# Side-chain swaps at the interface of a minibinder and a NADAR family protein

The starting design is a helical minibinder of 89 residues, and the prediction cannot settle on how it sits against its target, a NADAR family protein from Gammaproteobacteria. All structures and effects described here come from computer modelling, and none has been checked at the bench.

Target sequence: MFRNHDPDAVLVSRADPADPLASYSKHAFHLDGEAWPSVEHYYQASKFDDPAIRDEVRNAPHPATAAKIARRRRRQVRKDWDDLKEVYMTRATYTKCRTHADVADTLIATGGKTIIETSQYDYYWGCGRDTRGRNVYGRVLTNVRNRLREKAAEP

Starting binder sequence: GFGLDVDFSFLREMTPAQLRDIVQDFADQFRDFLKQLAIFIRRQLRDIIEIYRRTGNEQLFEEYMRLLAREIVEAIRDFITDFFQQHQQ

Backbone model:
């Protein structure tokens, strides 16, 4: 009924700004012609087609504020968002790692270990309360880790 | 507060605008939490029912249902604690 995490897994908290692998970490980057203060700013802004809402989110002083703005505007989220959200998270996470060598090194140092996002209340990005969530954020980090290794191995 | 590991005294110093903001943020985050809690409940019920259909064990079914109810209460309490601890800072 209730399950423990793999004891050898690397645990990541997506919403902890002190975790360098979190989407909430304040590692800025450029993507799609704009500067973004964090992966979370980019992710939350990408929910919206309306440029005014996108700018409001992008200009938020903190990742948590960007998420809060997006929650308040939930009725304006693009209809196809559920189909796109992993792609936008992956693009931003990869760009962050390509921009910040220390973040890339941290991710590569996880080796071949399973990466688990530990939110008890998020069954998509994390594992949820019964550890049976989809762990899509862990998959994003794993895929970015693999891409970074492939890039480093290119002649 | 009662049964919660949070000092609520910071609420006394909030302006009316700050209080409106924290209430709206609570409502927004609680909505998202309830959606996730519903996913958890659905999966647990499915597992509990599948075990009962396989075994016919009424005592075990009742025990699992009691554990699920306790887990639901604990999840709500944890959410409230986390929300107000987050806003305390």
């Amino acid at each position: 009924m209730f399950r423990n995490h793999d004891p050898d897994a690397v645990l990541v908290s997506r919403a902890d700004p002190a975790d360098p692998l979190a989407s909430y970490s304040k590692h800025a980057f450029h993507l799609d012609g704009e500067a973004w203060p964090s992966v979370e700013h980019y992710y939350q802004a990408s929910k919206f087609d309306d440029p005014a809402i996108r700018d409001e989110v992008r200009n938020a002083p903190h990742p948590a504020t960007a998420a809060k703005i997006a929650r308040r505007r939930r009725r304006q989220v693009r209809k196809d968002w559920d189909d796109l959200k992993e792609v936008y998270m992956t693009r931003a996470t990869y760009t962050k790692c390509r921009t910040h060598a220390d973040v890339a090194d941290t991710l590569i140092a996880t080796g071949g270990k399973t990466i688990i996002e530990t939110s008890q209340y998020d069954y998509y990005w994390g594992c949820g309360r019964d550890t049976r969530g989809r762990n899509v954020y862990g998959r994003v980090l794993t895929n970015v880790r693999n891409r970074l290794r492939e890039k480093a191995a290119e002649p | 507060g009662f049964g919660l590991d949070v000092d609520f005294s910071f609420l006394r110093e909030m302006t009316p605008a700050q209080l409106r903001d924290i209430v709206q943020d609570f409502a927004d985050q609680f909505r998202d939490f309830l959606k996730q809690l519903a996913i958890f409940i659905r999966r647990q019920l499915r597992d509990i029912i599948e075990i009962y259909r396989r075994t016919g064990n009424e005592q075990l079914f009742e025990e699992y249902m009691r554990l699920l109810a306790r887990e639901i209460v604990e999840a709500i309490r944890d959410f409230i604690t986390d929300f107000f601890q987050q806003h305390q800072q």

Each variant makes one swap in the best design so far and is compared with that design.

## Along binder helix 2

The first variant is Q29M, in helix 2. Because the starting design has no reliable placement, Q29 has no contacts to report. Predicted affinity is higher with the swap, which is carried forward. The binder now takes up a defined position, with M29 lying against target R71. An arginine has a nonpolar stretch beneath its charged tip, and methionine may be a better partner for that stretch than glutamine is.

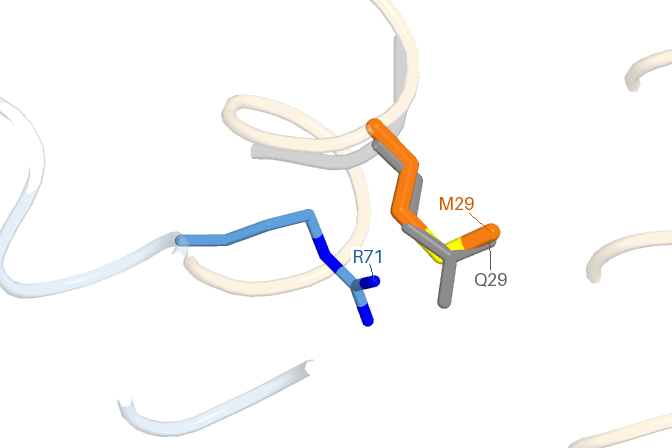
Q29M beside target R71, with the old side chain in gray, the new one in orange and the target residue in blue. Only one of the repeated predictions is pictured each time, with dashes for its possible hydrogen bonds; the text goes by what most predictions agree on, which may be fewer bonds.

Farther along the helix, R43I replaces an arginine that rests on target Y123 and hydrogen bonds to the backbone of target R132. This raises predicted affinity, and the swap stays. I43 gives up the hydrogen bond and packs against both Y123 and R132, while binder Q36 stops packing on Y123. A compact hydrophobic group probably suits this surface, and removing a positive charge next to R132 may also help.

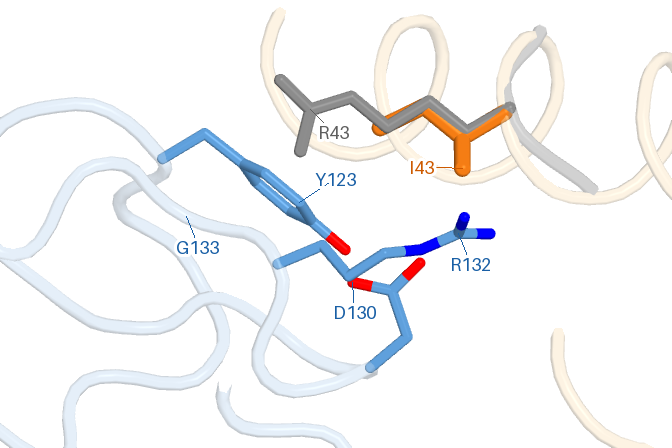
R43I with target Y123, D130, R132 and G133.

F40I changes a phenylalanine that lies against target Y123, R129 and D130. Predicted affinity is far lower, so F40 is retained. With isoleucine here, the model no longer places the binder reliably. Both residues are hydrophobic, which suggests that shape is what counts: a broad, flat ring can span several target side chains that a shorter, branched group may not reach.

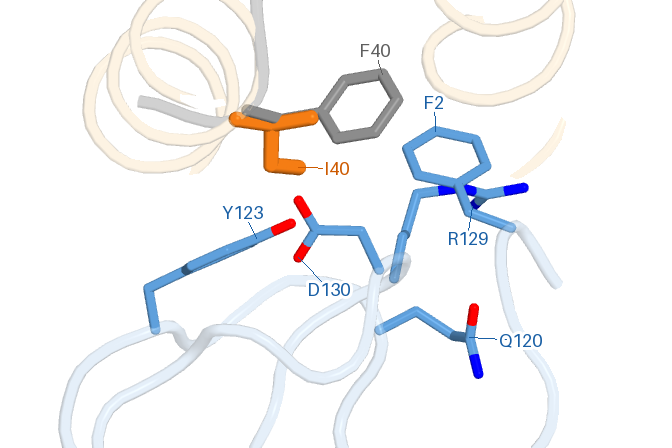
F40I with target F2, Q120, Y123, R129 and D130.

Binder Q36 touches target Y121 and D122 and hydrogen bonds to the backbone of Y123. Q36N keeps its amide but shortens the side chain by one carbon. The variant has higher predicted affinity and becomes the best design so far. N36 hydrogen bonds to the backbones of both Y121 and Y123 and packs along Y121, D122 and Y123, and binder F79 gains packing against Y121. The shorter reach seems to put the amide where the loop's backbone can use it. Backbone groups have little freedom to adjust, so a small change in side-chain length can matter.

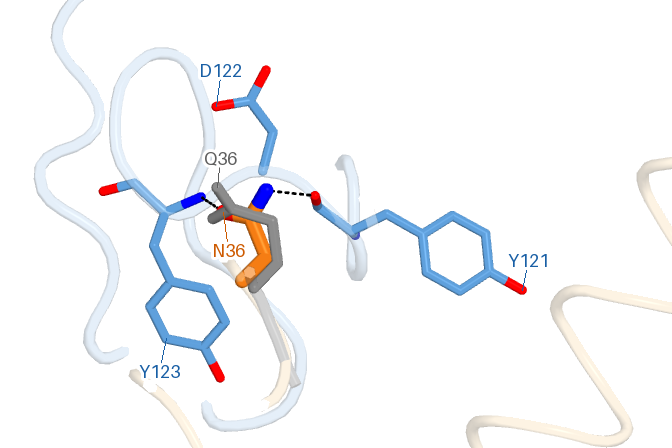
Q36N beside target Y121, D122 and Y123.

## Binder helix 3 and its surroundings

In helix 3, F79W enlarges an aromatic residue that contacts target Y121 through packing and a backbone hydrogen bond. Predicted affinity goes up, and W79 is kept. The tryptophan makes the same kinds of contact as the phenylalanine, and binder D82 now packs on Y121 as well. The larger ring may help this part of the helix fit more closely around the tyrosine.

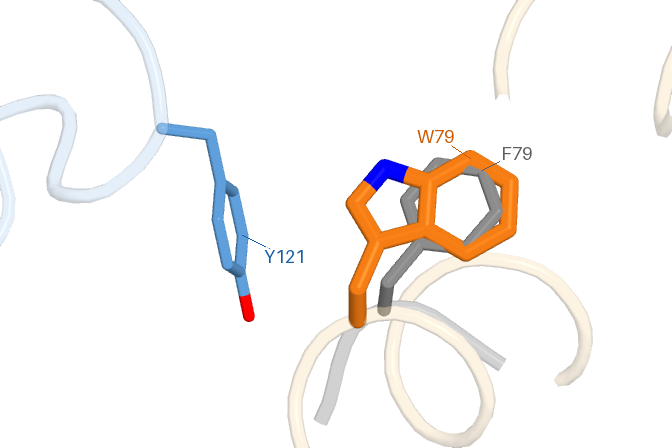
F79W next to target Y121.

E71R reverses the charge of a binder glutamate that leans on target F2 and forms a salt bridge with target R129. Predicted affinity is about the same, and the design keeps E71. The new arginine only grazes target M1. Binder F40 also loses its packing against F2, a contact it has in the best design so far, while binder D78 gains packing on R129. The salt bridge from position 71 therefore looks dispensable, perhaps because D78 can partly cover for it.

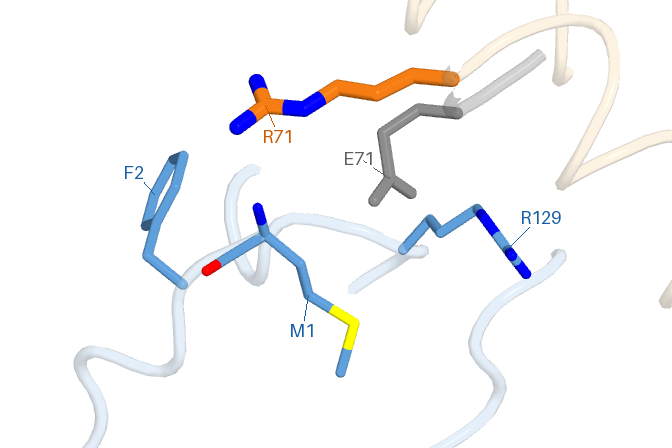
E71R with target M1, F2 and R129.

Back on helix 2, A38G removes the methyl group of an alanine that has no lasting contact with the target. There is little change in predicted affinity, and the swap is not adopted. Glycine makes no steady contact either. It usually costs a helix some stability, but no such penalty is evident in this comparison.

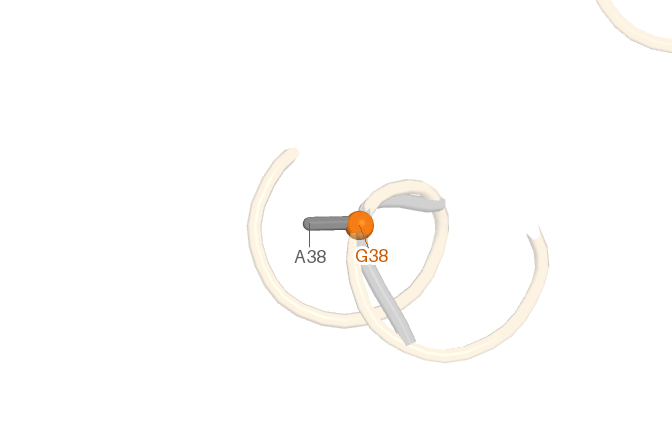
A38G, with no target residue near enough to be drawn.

E71F returns to the helix 3 glutamate that meets target F2 and R129, this time with an aromatic ring. Predicted affinity falls sharply, so E71 stays. The variant has no dependable position on the target. Losing the negative charge cannot be the whole explanation, since arginine is tolerated here. More likely, the site accepts a flexible side chain with a polar end and has trouble with a rigid, nonpolar ring.

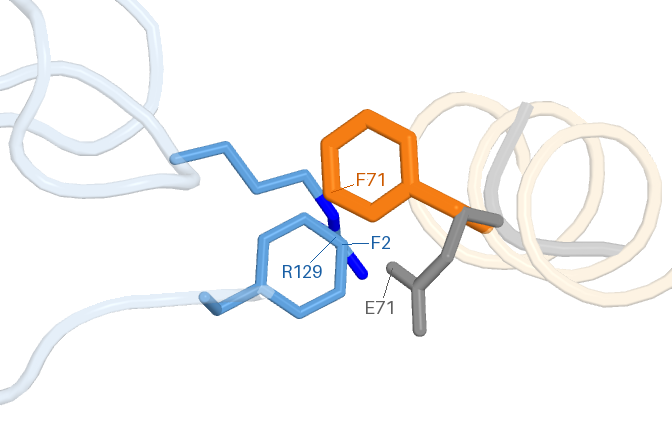
E71F laid onto the earlier design's pose, with target F2 and R129.

One helical turn away, E74T alters a binder glutamate that just brushes target R129. The swap leaves predicted affinity essentially unchanged and is set aside. Threonine has similarly slight contact with R129, so this position probably lies at the fringe of the interface, where its charge contributes little.

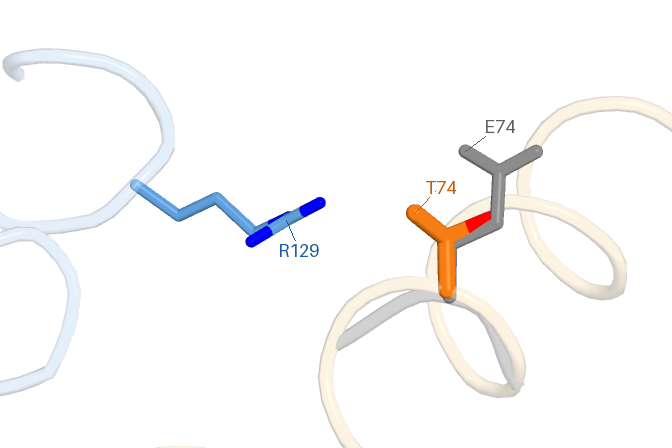
E74T near target R129.

## Facing the target's loops, helix and N-terminus

N36L puts leucine in place of the asparagine that packs along target Y121 to Y123 and hydrogen bonds to that loop's backbone. The result is much lower predicted affinity, and N36 remains. No trustworthy placement emerges for the variant. Leucine resembles asparagine in shape, but its side chain cannot hydrogen bond, so it would probably cover polar backbone groups without giving them a partner.

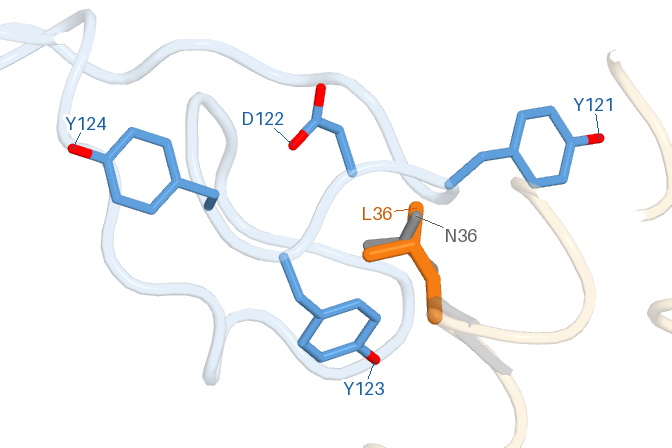
N36L laid onto the earlier design's pose, with target Y121, D122, Y123 and Y124.

Near the start of helix 2, Q24M exchanges a glutamine that rests against target R72. Predicted affinity hardly moves, and the design keeps Q24. Methionine rests on R72 too, suggesting that either side chain can supply this contact. The same substitution helps at position 29, also beside an arginine, so that gain does not amount to a general rule.

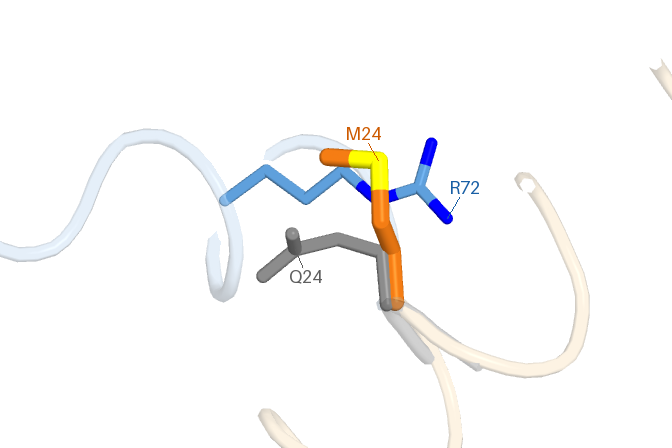
Q24M beside target R72.

Binder Q44 packs against target M1 and F2 and hydrogen bonds to target D130. Q44R makes it longer and positively charged. Predicted affinity is far lower for this variant, which is discarded. R44 retains only the F2 contact and forms no salt bridge with D130. Binder F40 also loses its packing on target R129, and binder E71 loses its salt bridge to the same residue. Arginine may be too long to engage D130 from here and may disturb its neighbours instead. An opposite charge nearby is useful only if the geometry lets the pair meet.

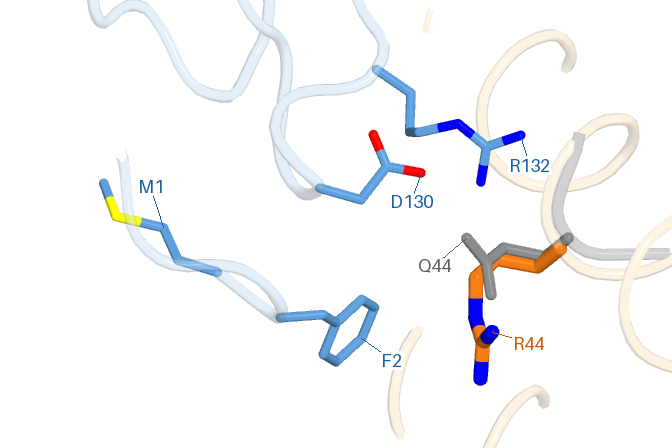
Q44R with target M1, F2, D130 and R132.

With N36F, a large ring replaces the binder amide that bonds to the backbone of target Y121 and Y123. Predicted affinity drops a long way, and the asparagine is retained. In the altered pose, F36 packs on target Y123, D130, R132 and G133. The hydrogen bonds from position 36 are gone, and binder D28 no longer packs on target R71. Taken with the glutamine and leucine results, this points to a need for a short polar side chain, which new packing does not replace.

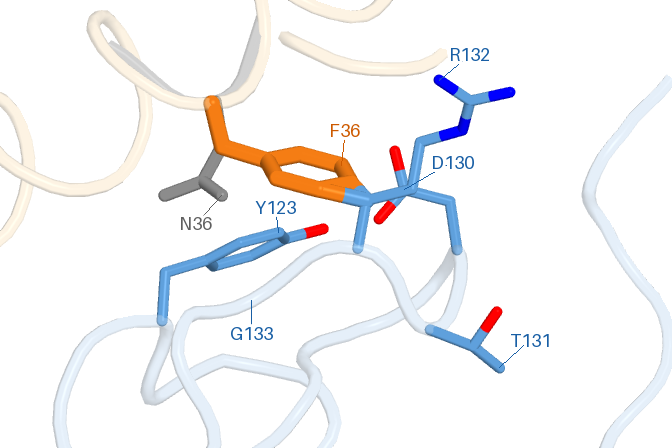
N36F with the old binder laid onto the new pose, showing target Y123, D130, T131, R132 and G133.

Y64L, in helix 3, trims a tyrosine that lies against target M1. Predicted affinity comes out roughly level, so Y64 stays. Leucine makes no persistent contact with the target, which implies that the tyrosine's contact is worth little. Chain ends are often mobile, and that may limit the value of touching M1.

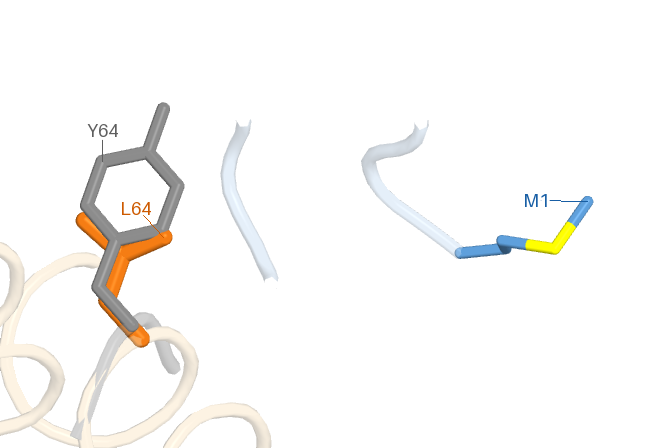
Y64L near target M1.

## Opposite target K68, R71 and R72

D25F replaces a helix 2 aspartate that packs on target K68 and forms a salt bridge with target R71. Predicted affinity is much lower, and the swap is rejected. F25 still touches K68 but cannot make the salt bridge. Target R72 also loses its backbone hydrogen bond with binder D21, its packing with binder Q24 and its salt bridge with binder D28. Binder D32 picks up a salt bridge to R71, evidently without making up the difference. D25 may help hold this whole stretch in line with the target's basic helix.

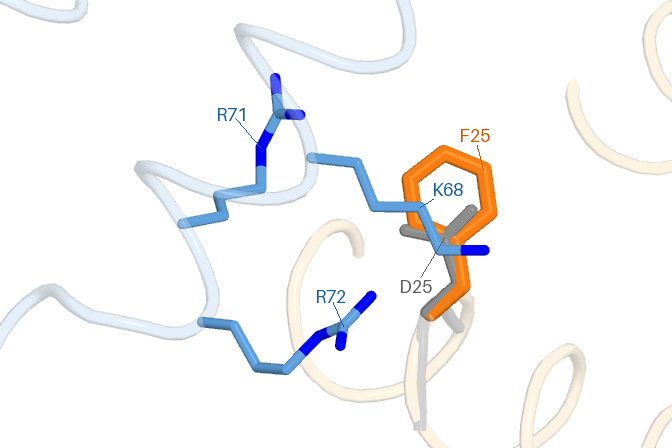
D25F with target K68, R71 and R72.

D25M tries a flexible, unbranched side chain in place of the same aspartate, opposite target K68 and R71. Here predicted affinity is lower, though the loss is smaller than with phenylalanine, and D25 is kept. Methionine preserves the K68 packing without the salt bridge. Binder D21 loses both its backbone hydrogen bond and its salt bridge to target R72, and binder Q24 comes away from R72. Flexibility may soften the loss, but it does not appear to substitute for the charge.

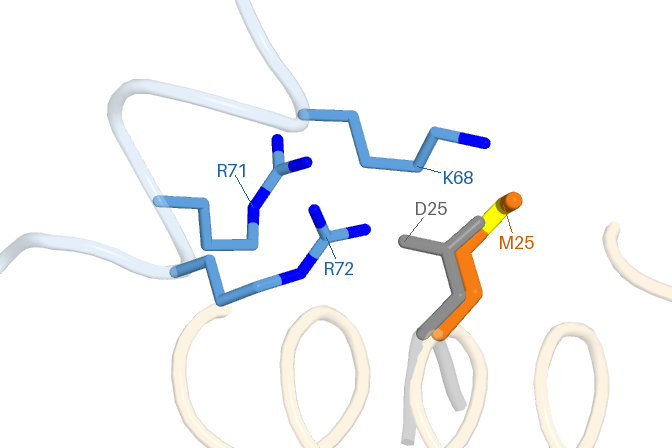
D25M with target K68, R71 and R72.

A turn along the helix, binder D28 lies against target R71 and forms a salt bridge with target R72. Swapping it for tyrosine, D28Y, lowers predicted affinity, so the aspartate stays. Y28 packs on both arginines, but the salt bridge disappears, as does the contact between binder Q24 and R72. Aromatic rings can stack well with arginine, yet the charge pair seems to be worth more at this position.

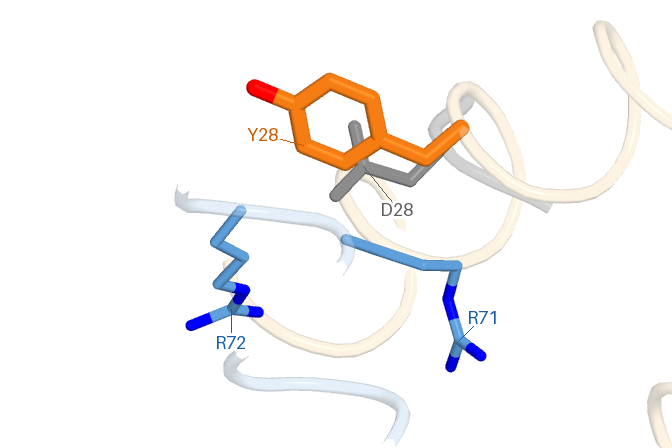
D28Y beside target R71 and R72.

D25V puts a small, branched residue in place of the aspartate that touches target K68 and pairs with target R71. Predicted affinity is far lower, and the variant is dropped. Valine keeps the K68 contact and lacks the salt bridge, and the same contacts from binder D21, Q24 and D28 to target R72 are lost as with D25F. Since small, flexible and bulky replacements all do worse, the missing carboxylate is the likely common cause. Valine's poor fit to helices may add to it.

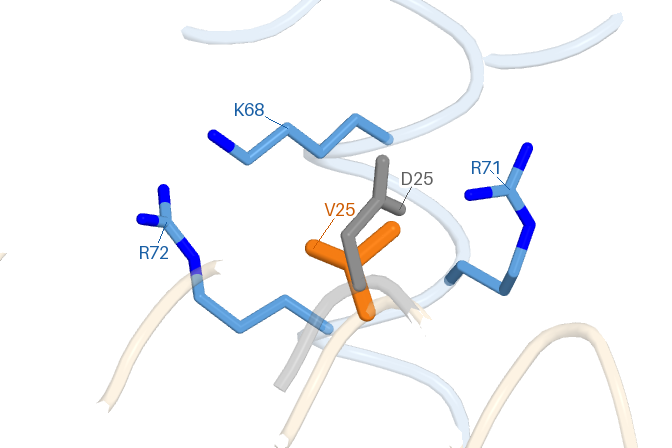
D25V with target K68, R71 and R72.

## The whole interface

The best design overall is Q29M+Q36N+R43I+F79W. Its predicted affinity is far higher than that of the starting design, and its interface is modelled with confidence.

Final binder sequence: GFGLDVDFSFLREMTPAQLRDIVQDFADMFRDFLKNLAIFIRIQLRDIIEIYRRTGNEQLFEEYMRLLAREIVEAIRDWITDFFQQHQQ

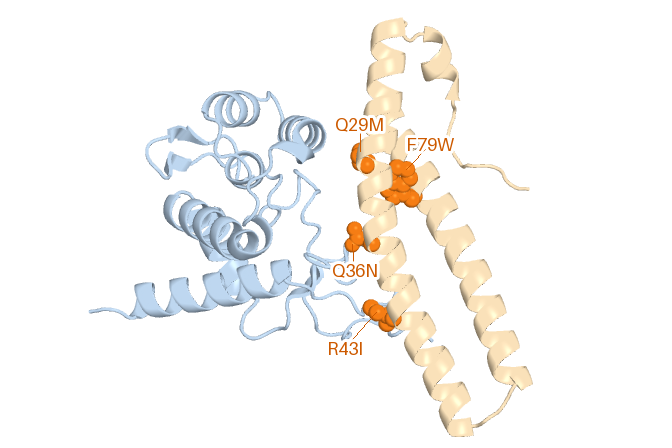
The whole final complex, with the target in pale blue, the binder in pale orange and the side chains that differ from the start as orange spheres.

The predictions favor a binder that matches two different surfaces. Against the target's basic helix, at K68, R71 and R72, they favor acidic side chains at binder positions 25 and 28, with methionine alongside at 29. Binder D21 also forms salt bridges here, although no variant tests it.

Against the target's loops, around Y121 to Y123 and R129 to R132, they favor a close match in shape and hydrogen bonding. On the binder, that means a short amide at 36, an aromatic ring at 40, a compact hydrophobic residue at 43, glutamine at 44 and tryptophan at 79. Binder D47, D78 and D82 add polar contacts whose individual value is untested. Positions 24, 38, 64 and 74 each tolerate the one swap tried, and position 71 accepts either glutamate or arginine.

The changes the predictions argue against are trading the binder's aspartates at 25 and 28 for packing alone, putting a hydrophobic side chain at 36, reducing the ring at 40 to isoleucine, lengthening 44 to arginine and placing phenylalanine at 71.